Mutations of a minibinder against an archaeal Roadblock/LAMTOR2 domain protein

The surface covered by the binder took in the first helix of the target, an archaeal Roadblock/LAMTOR2 domain-containing protein, along with its C-terminal helices and a strand edge with acidic residues nearby. The binder was a three-helix protein of 70 residues. All structures and outcomes were computed, and none was confirmed by experiment.

Target sequence: MPEDLAMIKKILEKIGLSVPSIKHCLLMDRTGLLIASYTKYIFKEIDIDATGAIIGAVFQAAEEEASTLQYNELEIQINEYDDGFRFAVSCGDAGVLSVITEKDVQIGLVRASMKKYAPYLTKLLKKIFNTSNAKAMDDLKDLFSSDFESFL

Starting binder: SVPELADIAIIALRIAMYLARGSPSLFRALEEKKDRVKELLKNGASDEEIREAIKEAGRVILKVVDELQQ

Backbone model:
Amino acid sequence: MPEDLAMIKKILEKIGLSVPSIKHCLLMDRTGLLIASYTKYIFKEIDIDATGAIIGAVFQAAEEEASTLQYNELEIQINEYDDGFRFAVSCGDAGVLSVITEKDVQIGLVRASMKKYAPYLTKLLKKIFNTSNAKAMDDLKDLFSSDFESFL
Amino acid sequence: SVPELADIAIIALRIAMYLARGSPSLFRALEEKKDRVKELLKNGASDEEIREAIKEAGRVILKVVDELQQ
């Protein structure tokens, strides 16, 4: 488990560093609970956990919209604001990947980076949550048993 | 490194929060520990302070998981 959690953080960092204008990378589950994040820099502080919850809800609505329009899968949601962009893509049933950027950004580079890395995040999330909640509980107990404490 | 261990602990706390989402008291206890670790990282706390916060987070996770498994 520790290696998988560390890899999630490294992938978010790779996404964030792949395009200069990226400010935040967020990985949340399908209920909108933030799982992990990477912040490159802060001009204005935000509540990253609350932001993840909102992004998850909006992304779910956008997926429902695609069905209403009789389209296939939603590939990417892009919101353009006065001072930035927010991107979101599916990580399958396991979650949602989102990126927040400055306004001065090459949208195509962000899209490409998210499409490159989302499958790896999906695989990691499935590995962590692929079994029952019982497996995840046992893994957390193992992580914080005497073994992890000895690393501290 | 201690900052890397703290990052892992925060993710683990969020996973535990997901598992405890049906219990507001357990969820809030975990969230409190997550916020403490995040605050120490933000403020550049010493490795010793961060290690102690991670240990406390671990104790709370173990207690919460035991309660969920009852």

Each mutant was made from, and compared with, the best binder so far, called the working design. Mutated residues belong to the binder, and the residues they touch belong to the target.

1. The first mutant combined A9V, F27M and L62A. A9 had grazed F144, F27 had rested on L33, and L62 had covered K141 and F144. Predicted affinity was about unchanged, and the starting design was retained. V9 reached F144 and F148, while M27 and A62 gave up most of their predecessors' contacts, so gains and losses may have cancelled.

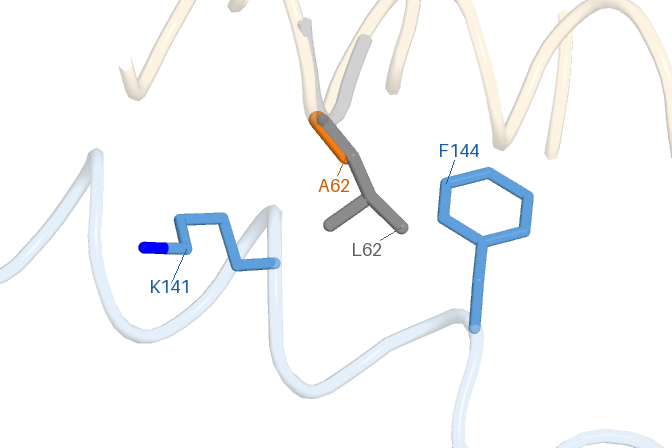
L62A beside K141 and F144, with the old side chain in gray, the new one in orange and target residues in blue. In every panel, a dashed line is a polar contact in that particular model; the text follows the consensus of the predictions, so the two can differ.

2. D7Y, I15V and K42R altered a salt bridge to K9, packing against F129 and L140, and a salt bridge to E45, respectively. The mutant scored below the working design. It could not be placed reliably on the target, leaving no contacts to explain the decline.

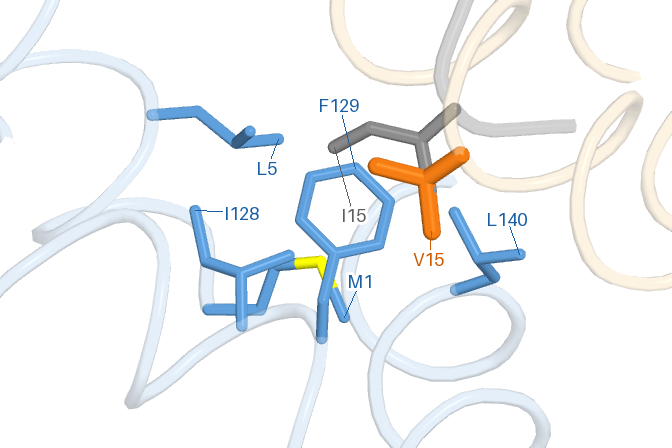
I15V with target L5, I128, F129 and L140.

3. I61V removed one methyl group from a helix 3 residue lying against L140 and F144. Predicted affinity was far higher, and this became the working design. V61 touched only F144, but new contacts appeared elsewhere: binder L5 and R51 with E149, and binder I8 with F151. The smaller side chain probably let the binder settle better against the target's C-terminal end.

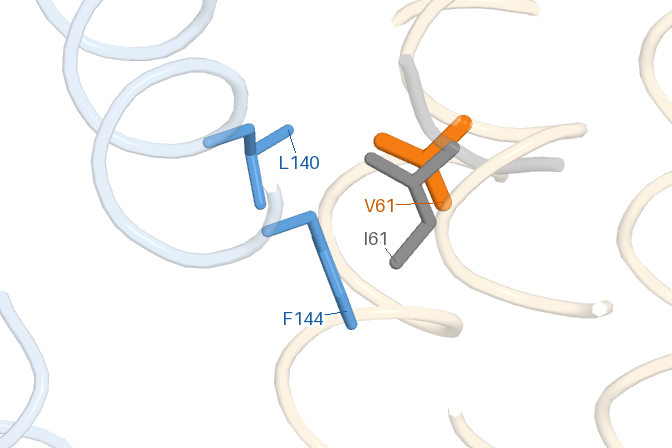
I61V next to target L140 and F144.

4. V2A, R14M and I15V came next. V2 had brushed E149, R14 had lain along L34 and I35 while pairing with D49, and I15 had met target L5, I128, F129 and L140. The combination scored lower and was set aside. A2 made no lasting contact, M14 touched only L33, and V15 kept only F129. Thinner packing at both 14 and 15 was a plausible cause.

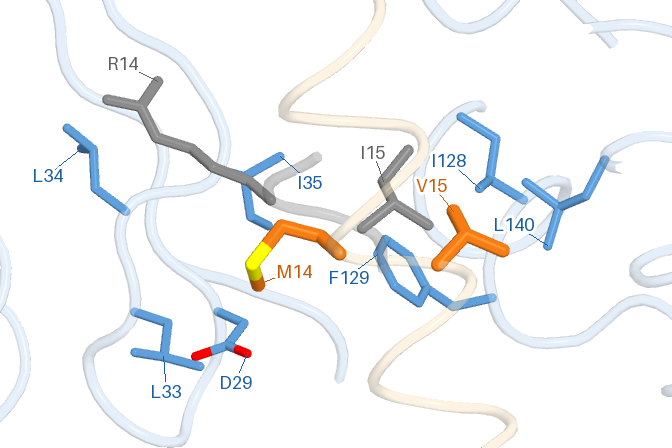
R14M and I15V with target L33, L34, I35, F129 and L140.

5. L5A, V61I and V65I changed the residues facing F148, E149 and L152; F144; and M137, L140 and K141, respectively. Predicted affinity fell. I61 and I65 kept the same partners, but A5 touched only F151, and binder R51 lost its salt bridge to E149. Restoring I61 probably undid the earlier gain, although the shortened position 5 may have contributed.

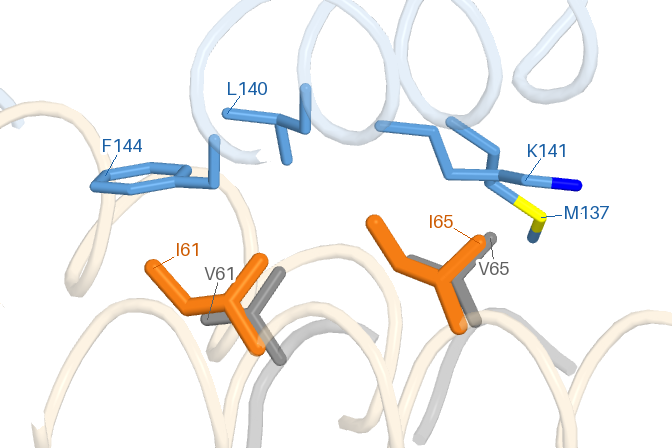
V65I and V61I against target M137, L140, K141 and F144.

6. I11A alone shortened a helix 1 side chain that had packed against target L5 and A36. This mutant scored below the working design. A11 still touched L5 but no longer reached A36, suggesting that nonpolar bulk was needed to span the target's first helix and its strand.

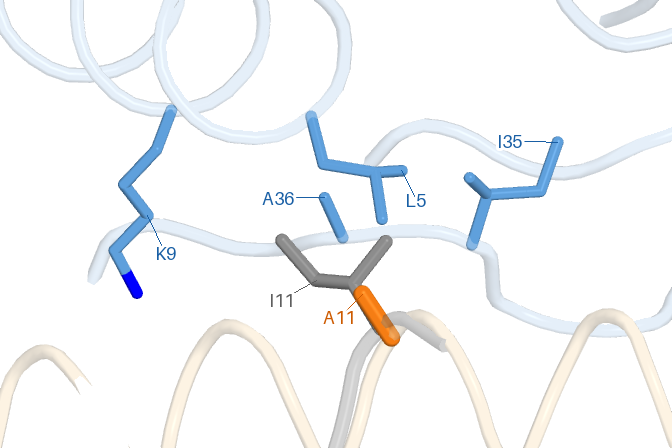
I11A among target L5, K9, I35 and A36.

7. R14K, L19I and K38M were tested together. R14 and K38 had both paired with D49, with R14 also covering L34 and I35, and L19 had sat on N133, A136 and M137. Predicted affinity was lower. K14 and I19 retained those partners, whereas M38 only skimmed D49 and binder M17 and F27 left L33. Losing the charge at 38 was one possible cause.

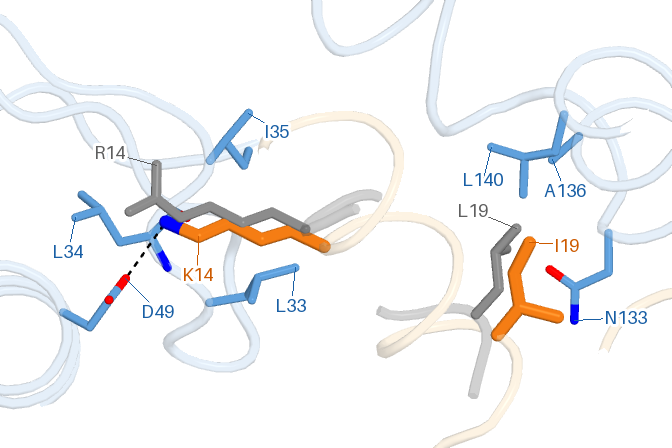
R14K and L19I with target L34, I35, D49, N133 and A136.

8. A12Q, Y18T and R51A replaced an alanine against F144, a tyrosine on D29 and F129, and an arginine paired with E149. The mutant scored far below the working design, and its placement was uncertain. A larger polar group in a nonpolar site, a missing ring or a lost charge could each have been responsible.

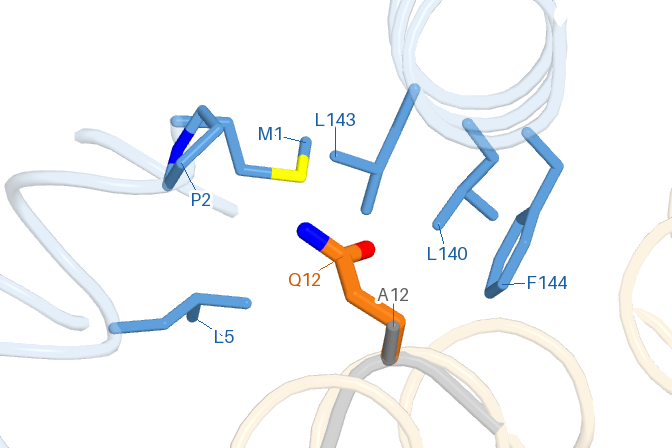
A12Q facing target L5, L140, L143 and F144.

9. R14N and K38R changed two partners of D49, the first of which also lay on L34 and I35. Predicted affinity rose, and both mutations were carried forward. N14 gave up the salt bridge but hydrogen bonded to the backbone of L34 and I35, while R38 still paired with D49. A short amide seemed to suit the strand edge, though its effect was not isolated.

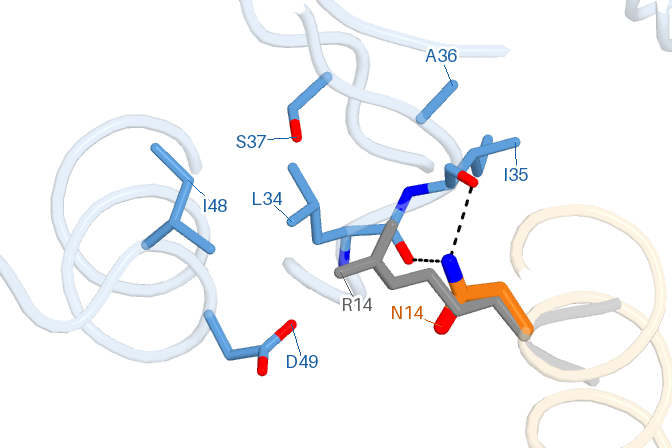
R14N alongside target L34, I35, A36 and D49.

10. S1M and V61D altered the N-terminal serine, which had scarcely touched L152, and the valine on F144. Predicted affinity was far lower, and the model found no dependable binding arrangement. Aspartate was the likelier cause, since burying a charge beside an aromatic ring strips it of water without supplying a partner.

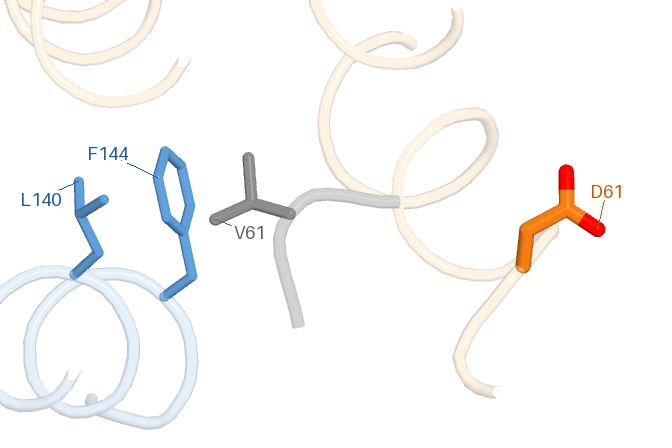
V61D near target L140 and F144, with the mutant overlaid on the earlier design's pose.

11. D35R reversed a negative charge on helix 2 that had sat close to the target's D49. The mutant scored level with the working design and was not kept. R35 found no stable partner, and the original repulsion apparently mattered little.

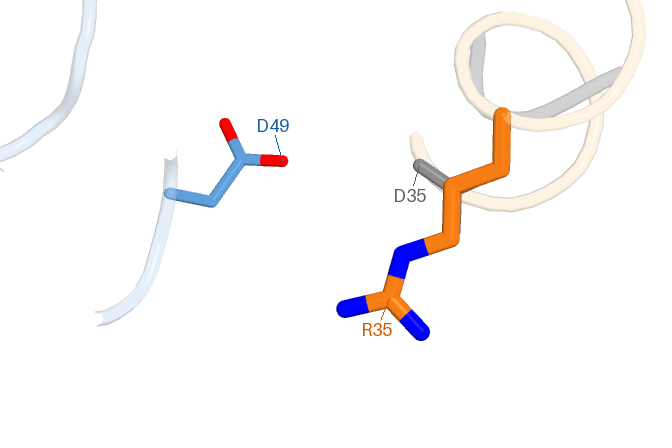
D35R and target D49.

12. E31R, L62I and V65L followed. E31 had made no persistent contact, L62 had covered K141 and F144, and V65 had met M137, L140 and K141. The mutant scored above the working design and replaced it. R31 remained free, and I62 and L65 kept the same partners, but binder I8 gained L152, I15 gained L140, and D66 paired with K141. The reshaped helix 3 face may have seated the binder better.

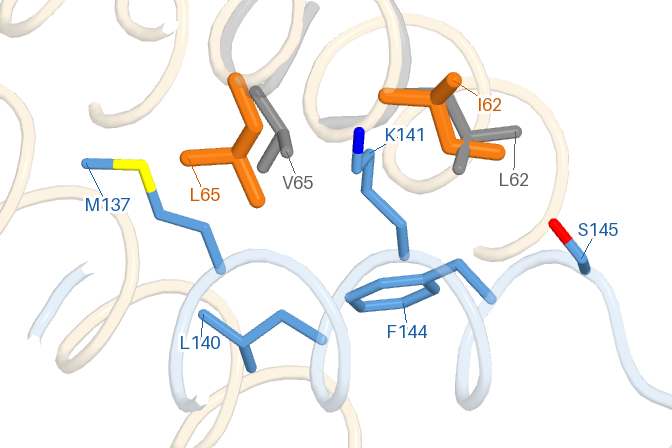
V65L and L62I against target M137, L140, K141 and F144.

13. L19F, G22Q and K34R changed a leucine on N133, A136 and M137, a loop glycine with no regular partner, and a lysine paired with D49. Predicted affinity was higher, so all three were adopted. F19 additionally reached L140, Q22 stayed unengaged, and R34 preserved the salt bridge. Binder A9 and R21 also gained F144 and L33, respectively. The ring's wider coverage was a likely but unisolated contributor.

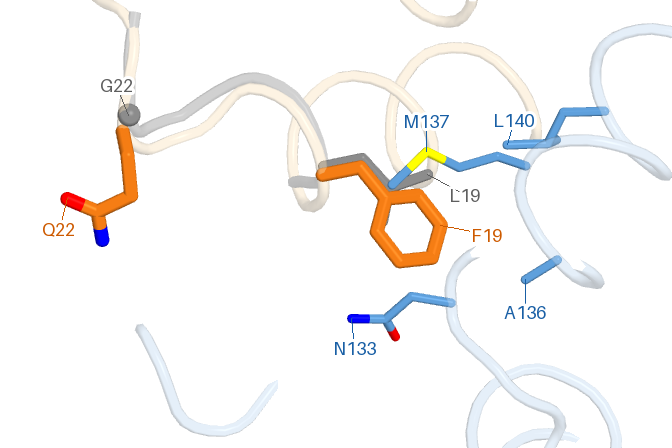
L19F and G22Q with target N133, A136, M137 and L140.

14. I8M was combined with the reversions F19L and R38K. I8 had touched target L5, A6, F148 and L152, F19 had spanned N133, A136, M137 and L140, and R38 had paired with D49. The result scored below the working design. M8 exchanged L5 for P2, L19 lost L140, and K38 kept its salt bridge, which pointed to poorer nonpolar packing.

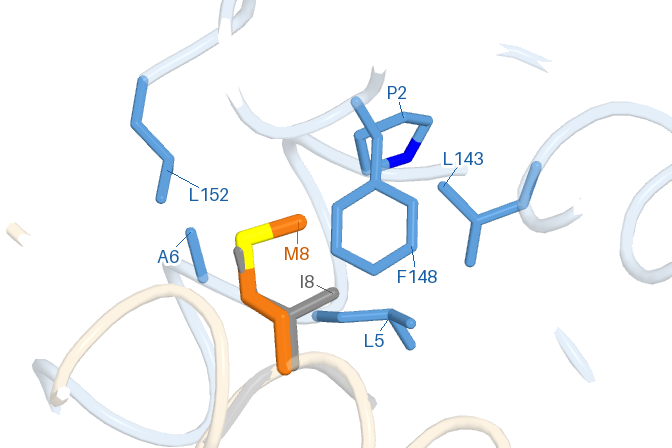
I8M among target P2, L5, A6, F148 and L152.

15. I15F put a ring in place of the isoleucine resting on F129 and L140. Predicted affinity held steady, and I15 was retained. F15 added target L5, I35 and I128, so the pocket evidently had room, but the contacts did not explain why filling it brought no benefit.

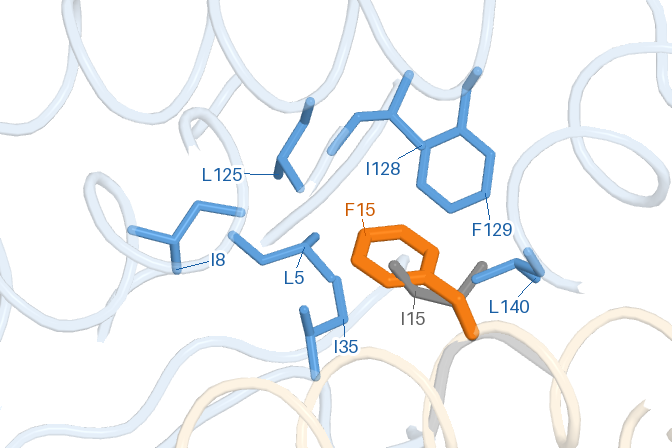
I15F surrounded by target L5, I35, I128, F129 and L140.

16. D7E, N14E and F19L altered the salt bridge to K9, the amide bonded to the I35 backbone, and the ring reaching L140. This mutant scored far below the working design. E7 still paired with K9, and L19 again lost L140. E14 hydrogen bonded to the A36 backbone but brought a negative charge near D49, a repulsion that probably deepened the loss.

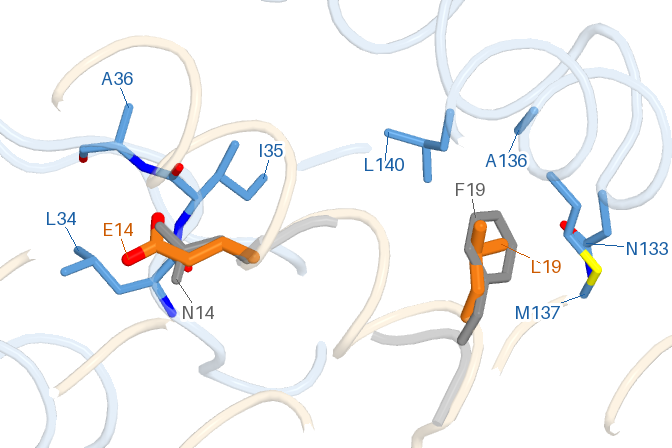
F19L and N14E with target L34, I35, A36, M137 and L140.

17. L5I and K42Q changed a leucine on F148, E149 and L152 and a lysine paired with E45. Predicted affinity was essentially the same, and neither was adopted. I5 kept F148 and L152, while Q42 had no consistent partner, suggesting that the E45 salt bridge was dispensable.

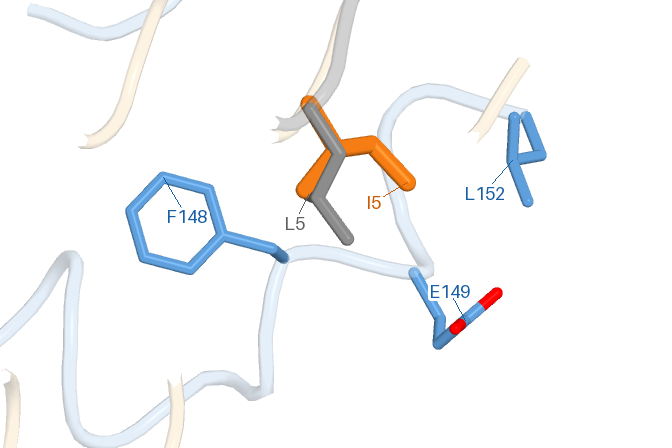
L5I beside target F148, E149 and L152.

18. A12L, Y18W and F19L replaced the alanine on F144, the tyrosine on D29 and F129, and the ring extending to L140. Predicted affinity was far lower. L12 touched target L5, L140, L143, F144 and F148, and W18 hydrogen bonded to D29 and added L33. However, L19 lost L140, and binder I15 lost both F129 and L140. The larger residues may have crowded I15 out of its pocket.

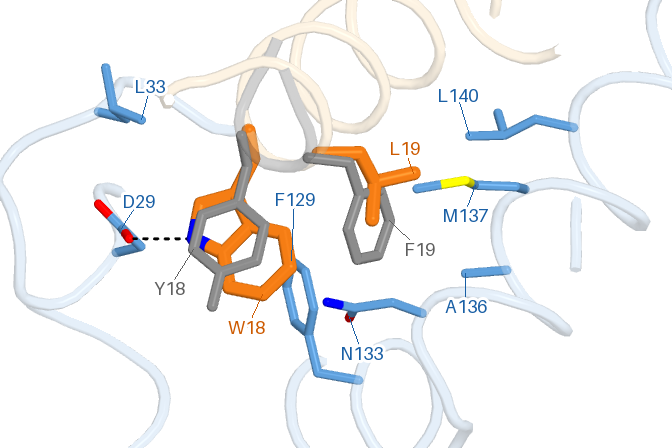
F19L and Y18W with target D29, L33, F129, M137 and L140.

Mutant 13 was the best design overall, with a confidently modelled interface and a predicted affinity far above that of the start. It carried R14N, L19F, G22Q, E31R, K34R, K38R, I61V, L62I and V65L.

Final binder: SVPELADIAIIALNIAMYFARQSPSLFRALREKRDRVRELLKNGASDEEIREAIKEAGRVVIKVLDELQQ

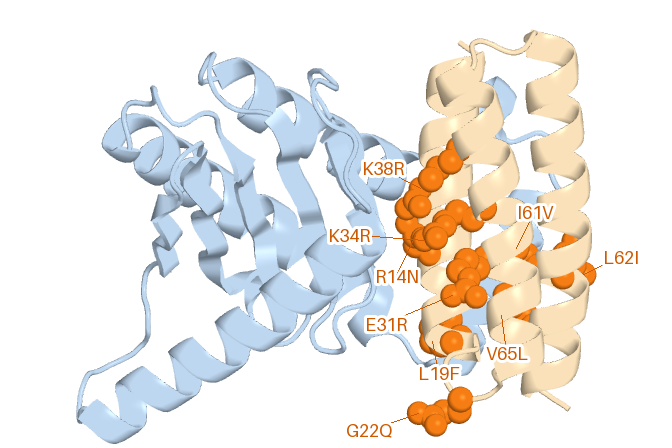
The final complex, with the target in pale blue, the binder in pale orange and the side chains that differ from the start as orange spheres.

The predictions favored a closely fitted nonpolar face over the target's F129, M137, L140, F144 and F148. The clearest preferences, each from a single mutation, were valine over isoleucine at binder position 61 and isoleucine over alanine at 11. Evidence from combined mutations supported a small alanine at 12, isoleucine at 8 and 62, leucine at 65, tyrosine at 18 and phenylalanine at 19. Position 15 accepted isoleucine or phenylalanine, and position 5 leucine or isoleucine.

On the polar side, the predictions favored asparagine at 14 against the target's strand backbone, with arginines at 34 and 38 facing D49; the charges at 35 and 42 mattered little. The changes to avoid, though seen only in combination, were an acid at 14 or 61, a larger residue at 12, and a smaller one at 15 or 19. Added contacts alone did not ensure higher predicted affinity.